Q: What surface of the target does this antibody Fv cover?

A: The target is an ANTAR domain-containing protein from Streptomyces, and the binder lies across a largely hydrophobic patch of helices and adjoining loops. Structures and outcomes here are all computed, with each effect coming from a comparison of predicted interfaces rather than a measurement.

Q: Here is the target: MAQPSHSAEPVDVGAGSDPGVELVQLRRAMRSRGTIDLARGVLMAAFALTPENAWTALVMTSQHTNIKLHRVAQQVVDSVGGVPLPQQVQKRLSAAVAHLASVDGEAGPERDGAAPR

And here is the starting binder: VH: QVQLQESGPGLVKPSETLSLTCTVSGGSNDPILSSWIRQPPGKGLEWIGYINIWDFTLYNPSLKSRVTISVDTAKNQFSLNLNSVTAADTAVYYCARKGYNVSPSRVEGQGLDVWGQGTPVTVSS VL: DIVMTQSPLSLPVTPGEPASMSCRSSQSLLSSDGNSYLDWYLQKPGQSPQLLIYLASNRASGVSDRFSGSGSGTNFTLKISRVEAEDVGVYYCMQSYQAPQTFGPGTKVDIK

Here is the predicted structure of the unmutated complex.
Amino acid sequence: MAQPSHSAEPVDVGAGSDPGVELVQLRRAMRSRGTIDLARGVLMAAFALTPENAWTALVMTSQHTNIKLHRVAQQVVDSVGGVPLPQQVQKRLSAAVAHLASVDGEAGPERDGAAPR
Amino acid sequence: QVQLQESGPGLVKPSETLSLTCTVSGGSNDPILSSWIRQPPGKGLEWIGYINIWDFTLYNPSLKSRVTISVDTAKNQFSLNLNSVTAADTAVYYCARKGYNVSPSRVEGQGLDVWGQGTPVTVSS
Amino acid sequence: DIVMTQSPLSLPVTPGEPASMSCRSSQSLLSSDGNSYLDWYLQKPGQSPQLLIYLASNRASGVSDRFSGSGSGTNFTLKISRVEAEDVGVYYCMQSYQAPQTFGPGTKVDIK
């Protein structure tokens, strides 16, 4: 499998780090996490999933479409507002959920964002 | 407020197909998840399955080979078809939908907070 | 399938007194988010079920604060602090942790 898409990297600032660049990097990370948490909630509601299975479904969809996790999450959130979910994403998301249902709720590989933020 | 109403024939012959429709009215026309549940006479509740906004369906394995749930967005309706019915399929059939809360940082699912009134179906020769 | 059990199956009550009933699941309903995926429904005579409690302890909108849910994992309790005549009906617990979603057999609450 090809290497996944780049995580958000810092703006090129040469040898040292600037406090302003660190702030931008932190805000990007916080924004991406917020969208992922929203998408998990949407999947929990739309598929009647636990937080673990919603997280796993997002990750599987990201892996199988080779689309960055935060972009898949944004597409899921946007689809509640009427923007069609891309067919590739919808197909892989449905397959992920069907897989999870067939393994009878096997625990996901990780904790999700259940803790207070 | 959102309201749900089941409709369909009350009497179905064995081996035929039971067909029911749930009409959504009185609120948001954006049903994120819609469910069918049934209750045999004098017995408890049995989950049949759901359909969501992306037309994904999931069915109770006990019924999976005989059941189809579908949606007609233009009519704000979703439907249940149950093939090859027997007397064991005699029940009150309910449609229901799952509620959720939206906040800036999360969407949180709730239980089945809106139910139809139920429609009795008898399977008899 | 997760099997849900309830006790007692029949619960005679006197208006004004407290009431309590329990629900057990055959496996844990506790998720990593700290919630247990257990709902309570009331079906009054001749009516559709109505949601009382979701995620073990959260009251649904419009539900009287006389109702409270507690418990985690596999053991859950619904309490009514002061029973009223309109509380008569069958109380079902339901797990939403995994498919198929399953209901308990119900606790029938009647006036003594």

How are the residues named?

A: Numbering is sequential along each chain. Binder residues carry VH or VL, and unlabelled residues are the target's.

Q: VH Arg106 grazes Leu38, and VH Val107 rests on Gly41 and Val42. Is the variant with VH Arg106 to Leu and VH Val107 to Met predicted to improve on the starting design?

A: No, it is roughly equal, so the start remains the running best. In a shifted pose, the leucine meets Met44, while the methionine keeps the valine's partners and adds Leu26. The extra hydrophobic contact brings no evident benefit.

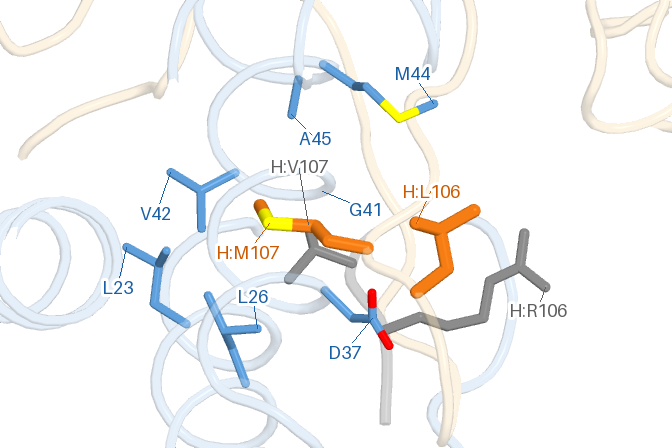
VH Arg106 to Leu and VH Val107 to Met are overlaid near Leu26, Gly41, Val42 and Met44, with old side chains gray, new ones orange and target residues blue. Only one of the repeated predictions is pictured each time, with dashes for its possible hydrogen bonds; the description keeps to bonds found in a majority of the models.

Q: VH Phe56 lies against Phe47, Ser94, Val97 and Ala98. Would you keep or drop VH Phe56 to Asn, together with Leu for VH Val107, which covers Gly41 and Val42?

A: Drop it; predicted binding suffers badly, and no reliable pose emerges. A small amide probably cannot replace an aromatic ring on that hydrophobic surface, though the two replacements are not tested apart.

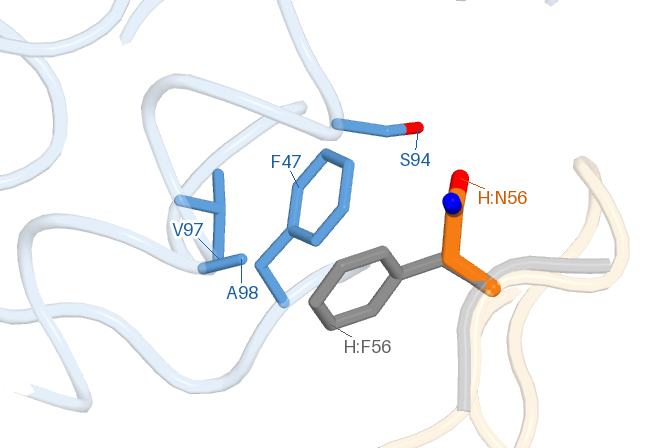
VH Phe56 to Asn is laid onto the earlier pose beside Phe47, Ser94, Val97 and Ala98.

Q: VH Pro104 brushes Leu38, and VL Ser31 hydrogen-bonds to Glu52. With VH Pro104 to Gly and VL Ser31 to Ala, would the modelled binder hold on more firmly?

A: Yes, more firmly in the prediction, and this becomes the running best. The glycine still only skims Leu38, while the alanine trades the hydrogen bond for contact with Pro51. The pose shifts, and VH Trp54 gains Val42, Val76 and a hydrogen bond to Ser79. A more flexible loop or the new nonpolar contact could be responsible.

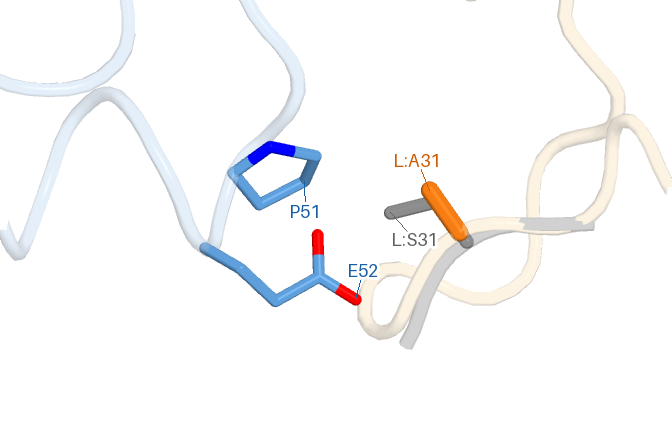
VL Ser31 to Ala is overlaid beside Pro51 and Glu52.

Q: VL Asp33 sits against Pro51, and VL Pro100 has no lasting target contact. Say whether VL Asp33 to Ile with VL Pro100 to His raises predicted binding.

A: It doesn't; predicted binding is flat, and neither is kept. The isoleucine also sits on Pro51, and the histidine finds no partner. That spot seems to accept either a charged or a hydrophobic neighbour.

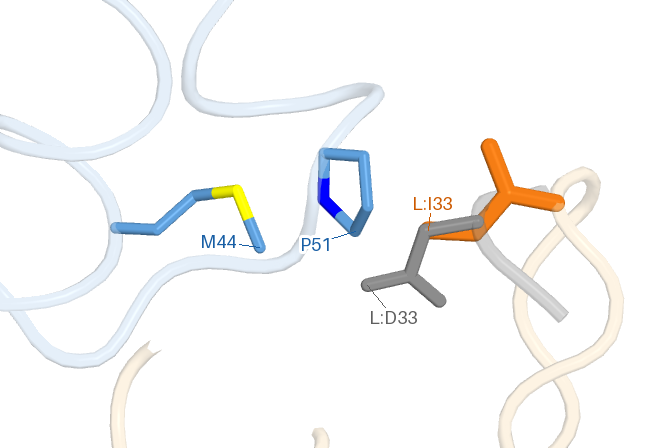
VL Asp33 to Ile is shown with Met44 and Pro51.

Q: VH Tyr100 lightly touches Ala45 and Val80, as VL Tyr37 does Met44 and Pro51. Sort VH Tyr100 to Val plus VL Tyr37 to Arg into a predicted bin: stronger binder, weaker binder or no change.

A: No change, so the running best stands. The valine grazes Ala45, and the arginine grazes Met44, Leu49 and Pro51. Both positions look peripheral in this pose.

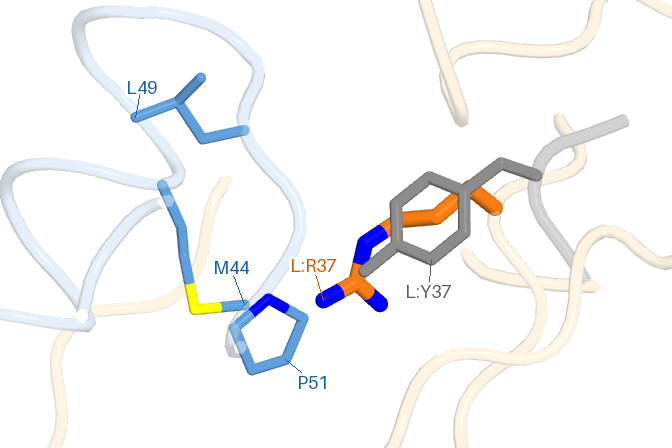
VL Tyr37 to Arg is shown with Met44, Leu49 and Pro51.

Q: VH Leu33 skims the stretch from Ala45 to Ala48, and VH Leu58 skims Ala101 and Arg111. Is VH Leu33 to Glu with VH Leu58 to Phe a predicted improvement?

A: No, it is a large step backward, with no dependable pose, and it is discarded. A negative charge beside that nonpolar stretch may be costly, or the phenylalanine may not fit.

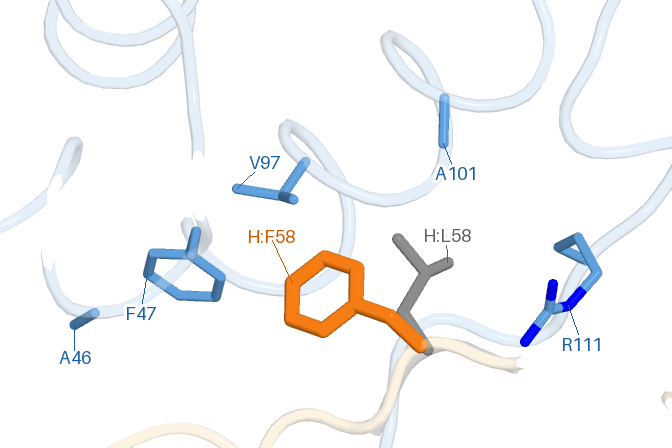
VH Leu58 to Phe is laid onto the earlier pose near Phe47, Val97, Ala101 and Arg111.

Q: VH Ile32 rests on Ala45 and Ala46. Would you keep or drop VH Ile32 to Pro, paired with His for the non-contacting VL Pro100?

A: Either way; predicted binding doesn't shift, and the running best stays. Neither new residue holds a contact, and VH Trp54 leaves Val42 and Val76 while VH Leu58 regains Ala101. Perhaps the isoleucine contributes little, or the shifted pose compensates.

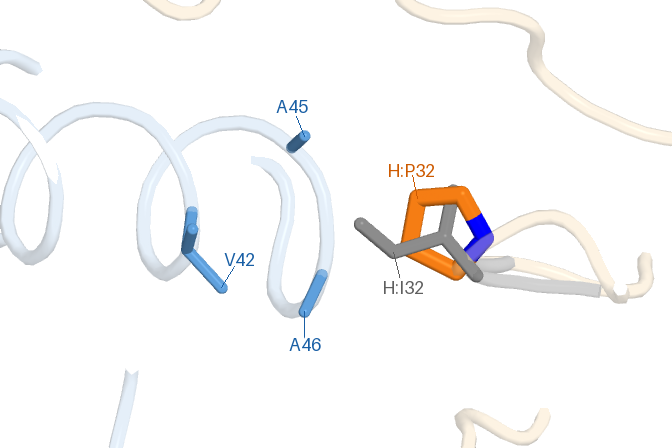
VH Ile32 to Pro is shown with Val42, Ala45 and Ala46.

Q: VH Leu58 only just reaches Ala101 and Arg111, and VH Tyr100 only just reaches Ala45 and Val80. Would VH Leu58 to Gly with VH Tyr100 to Phe give a firmer modelled grip?

A: No, the modelled grip is less firm, so both are dropped. The phenylalanine settles on Val80, but the glycine makes no steady contact. VH Tyr50 loses Phe47, and VL Ser32 loses a backbone hydrogen bond to Glu52. Removing the leucine may leave the neighbouring residues less well supported.

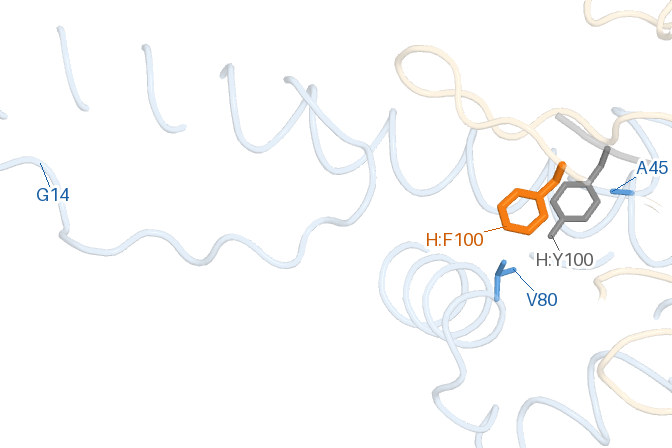
VH Tyr100 to Phe is shown with Ala45 and Val80.

Q: VH Ile32 contacts Ala45 and Ala46, and VH Lys98 also lies on Ala45. Say whether VH Ile32 to Phe with VH Lys98 to Leu raises predicted binding.

A: It does, giving a new running best. The phenylalanine spans Val42, Ala45 and Val80, and the leucine keeps Ala45 without bringing a charge. VH Asp30, VH Pro31 and VH Tyr100 close onto Val80, although VH Tyr50 leaves Phe47. Fuller hydrophobic coverage is the likely reason, but neither replacement can take sole credit.

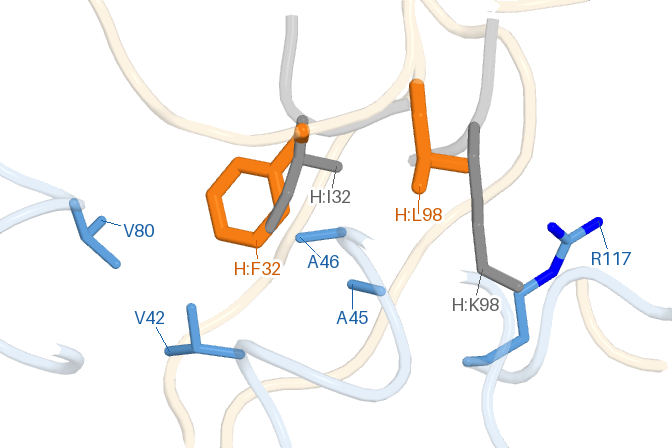
VH Ile32 to Phe and VH Lys98 to Leu are shown with Val42, Ala45, Ala46 and Val80.

Q: VL Tyr37 now lies against Arg117 and hydrogen-bonds to its backbone, while VL Tyr97 brushes Gly113 and Ala115. Is VL Tyr37 to Trp plus VL Tyr97 to Met predicted to be stronger, weaker or unchanged?

A: It is a weaker binder in the prediction and is not kept. Neither new side chain stays on the target, and VH Asp30 slips off Val80. Losing the tyrosine's hydrogen bond, available in this pose, may be part of the cost.

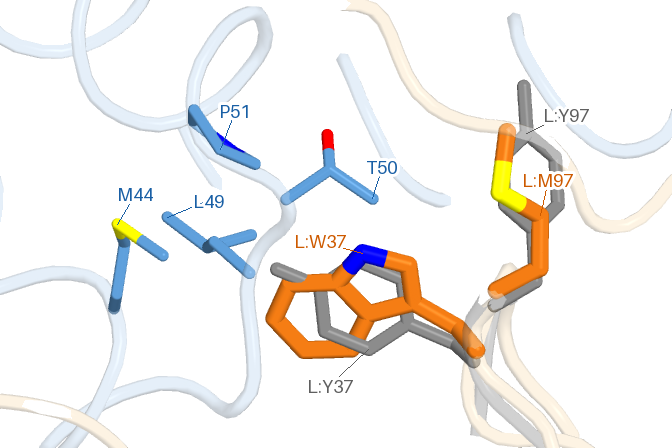
VL Tyr37 to Trp and VL Tyr97 to Met are overlaid near Met44, Leu49, Thr50 and Pro51.

Q: VH Asp30 leans on Val80, and VH Gly111 has no regular target partner. Is VH Asp30 to Tyr with VH Gly111 to Asp predicted to beat the running best?

A: No, it is a large step backward and is set aside. The binder adopts a different pose, with neither new residue in steady contact. The tyrosine may be too bulky, or the CDR-H3 loop may need glycine's backbone freedom.

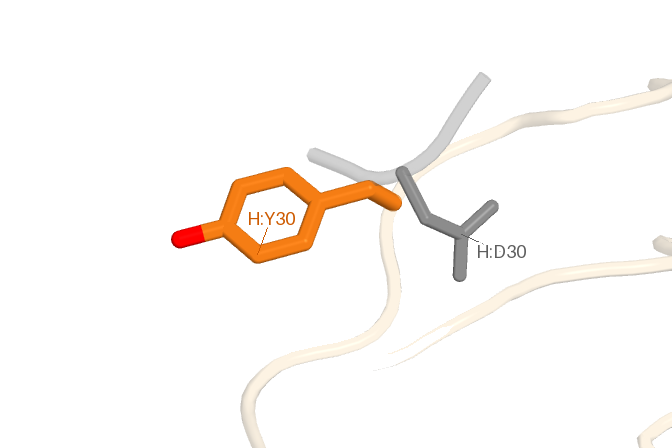
VH Asp30 to Tyr is overlaid in the new pose, with no target residue near enough to draw.

Q: VL Ser96 grazes Arg117. Would you keep or drop VL Ser96 to Asp, combined with Gln for the non-contacting VH Gly111?

A: Drop it; predicted binding falls sharply. Neither newcomer engages the target, and VH Asp30 loses Val80, VH Phe32 loses Val42 and VH Leu98 loses Ala45. Both variants lacking VH Gly111 fare badly, suggesting that it shapes the loop, although each carries another replacement.

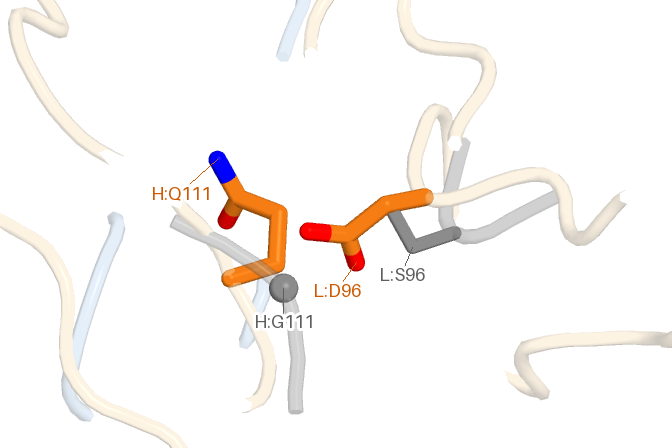
VL Ser96 to Asp and VH Gly111 to Gln are overlaid in the new pose, with no target residue near enough to draw.

Q: VH Asp30 contacts Val80, and VH Val107 covers Gly41 and Val42. Would VH Asp30 to Asn with VH Val107 to Leu make the modelled binder hold more firmly?

A: Yes, more firmly as modelled, and both enter the running best. Each keeps its predecessor's partners, and VH Phe32 adds Ala46. A neutral amide may suit Val80 better than a charge, and leucine may fit more snugly. Its presence here also points to the loss of VH Phe56 as the likelier problem in the earlier leucine variant.

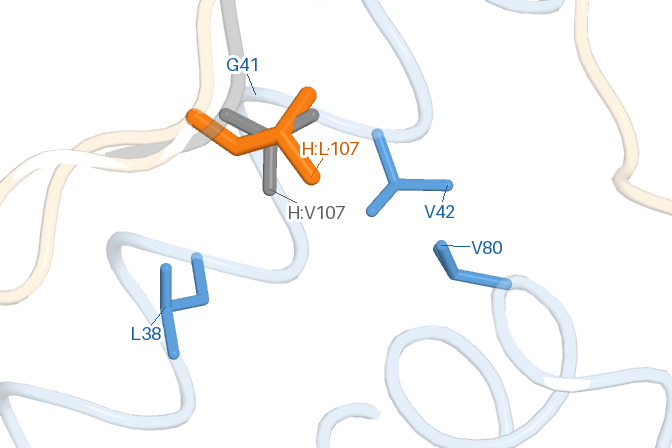
VH Val107 to Leu is shown with Leu38, Gly41, Val42 and Val80.

Q: Neither VH Ile53 nor VH Glu108 holds a target contact. Say whether VH Ile53 to Leu with VH Glu108 to Gln raises predicted binding.

A: It doesn't; predicted binding is flat, and neither is carried forward. Both remain off the target, which probably explains the indifference, though VH Trp54 stops resting on Ser79.

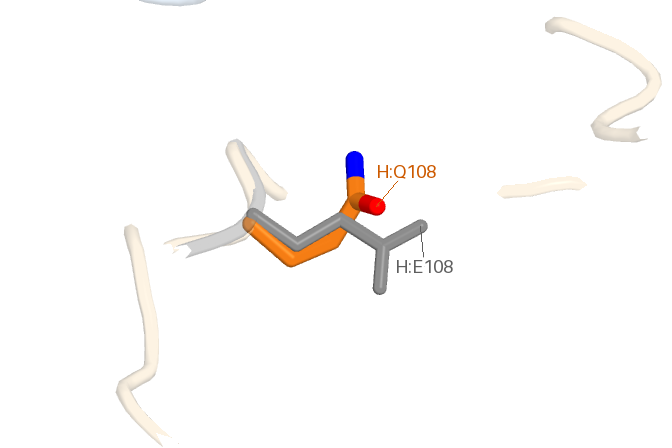
VH Glu108 to Gln is overlaid in the new pose, with no target residue near enough to draw.

Q: Which design is best overall?

A: The one combining VH Asp30 to Asn, VH Ile32 to Phe, VH Lys98 to Leu, VH Pro104 to Gly, VH Val107 to Leu and VL Ser31 to Ala. It is predicted to bind far better than the start, with a confidently modelled interface.

Its sequence is: VH: QVQLQESGPGLVKPSETLSLTCTVSGGSNNPFLSSWIRQPPGKGLEWIGYINIWDFTLYNPSLKSRVTISVDTAKNQFSLNLNSVTAADTAVYYCARLGYNVSGSRLEGQGLDVWGQGTPVTVSS VL: DIVMTQSPLSLPVTPGEPASMSCRSSQSLLASDGNSYLDWYLQKPGQSPQLLIYLASNRASGVSDRFSGSGSGTNFTLKISRVEAEDVGVYYCMQSYQAPQTFGPGTKVDIK

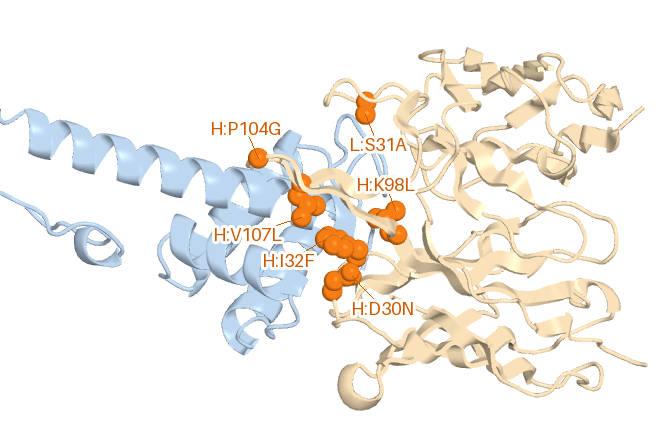
The whole final complex shows the target in pale blue, the binder in pale orange and the changed side chains as orange spheres.

Q: What does this target want from a binder?

A: The predictions favor hydrophobic coverage, mostly from VH. VH Phe32 spans Val42, Ala45, Ala46 and Val80, with VH Leu98 on Ala45, VH Leu33 on Ala46 and VH Leu107 on Gly41 and Val42. Uncharged VH Asn30, VH Pro31 and VH Tyr100 surround Val80. The aromatic VH Trp54 and VH Phe56 cover Phe47 and extend to Leu93 and Val97, respectively.

Polar side chains supply hydrogen bonds: VH Ser28 and VH Asn52 to the backbones of Val80 and Ala46, VH Tyr50 to Glu110, and VL Ser32 to Glu52.

With the caution that every replacement comes in a pair, the predictions favor small residues at VH 104 and VL 31, and keeping VH Leu58, VH Gly111 and the VL tyrosines at 37 and 97. They argue against charge at VH 33, a small polar residue at VH 56 and a bulky ring at VH 30.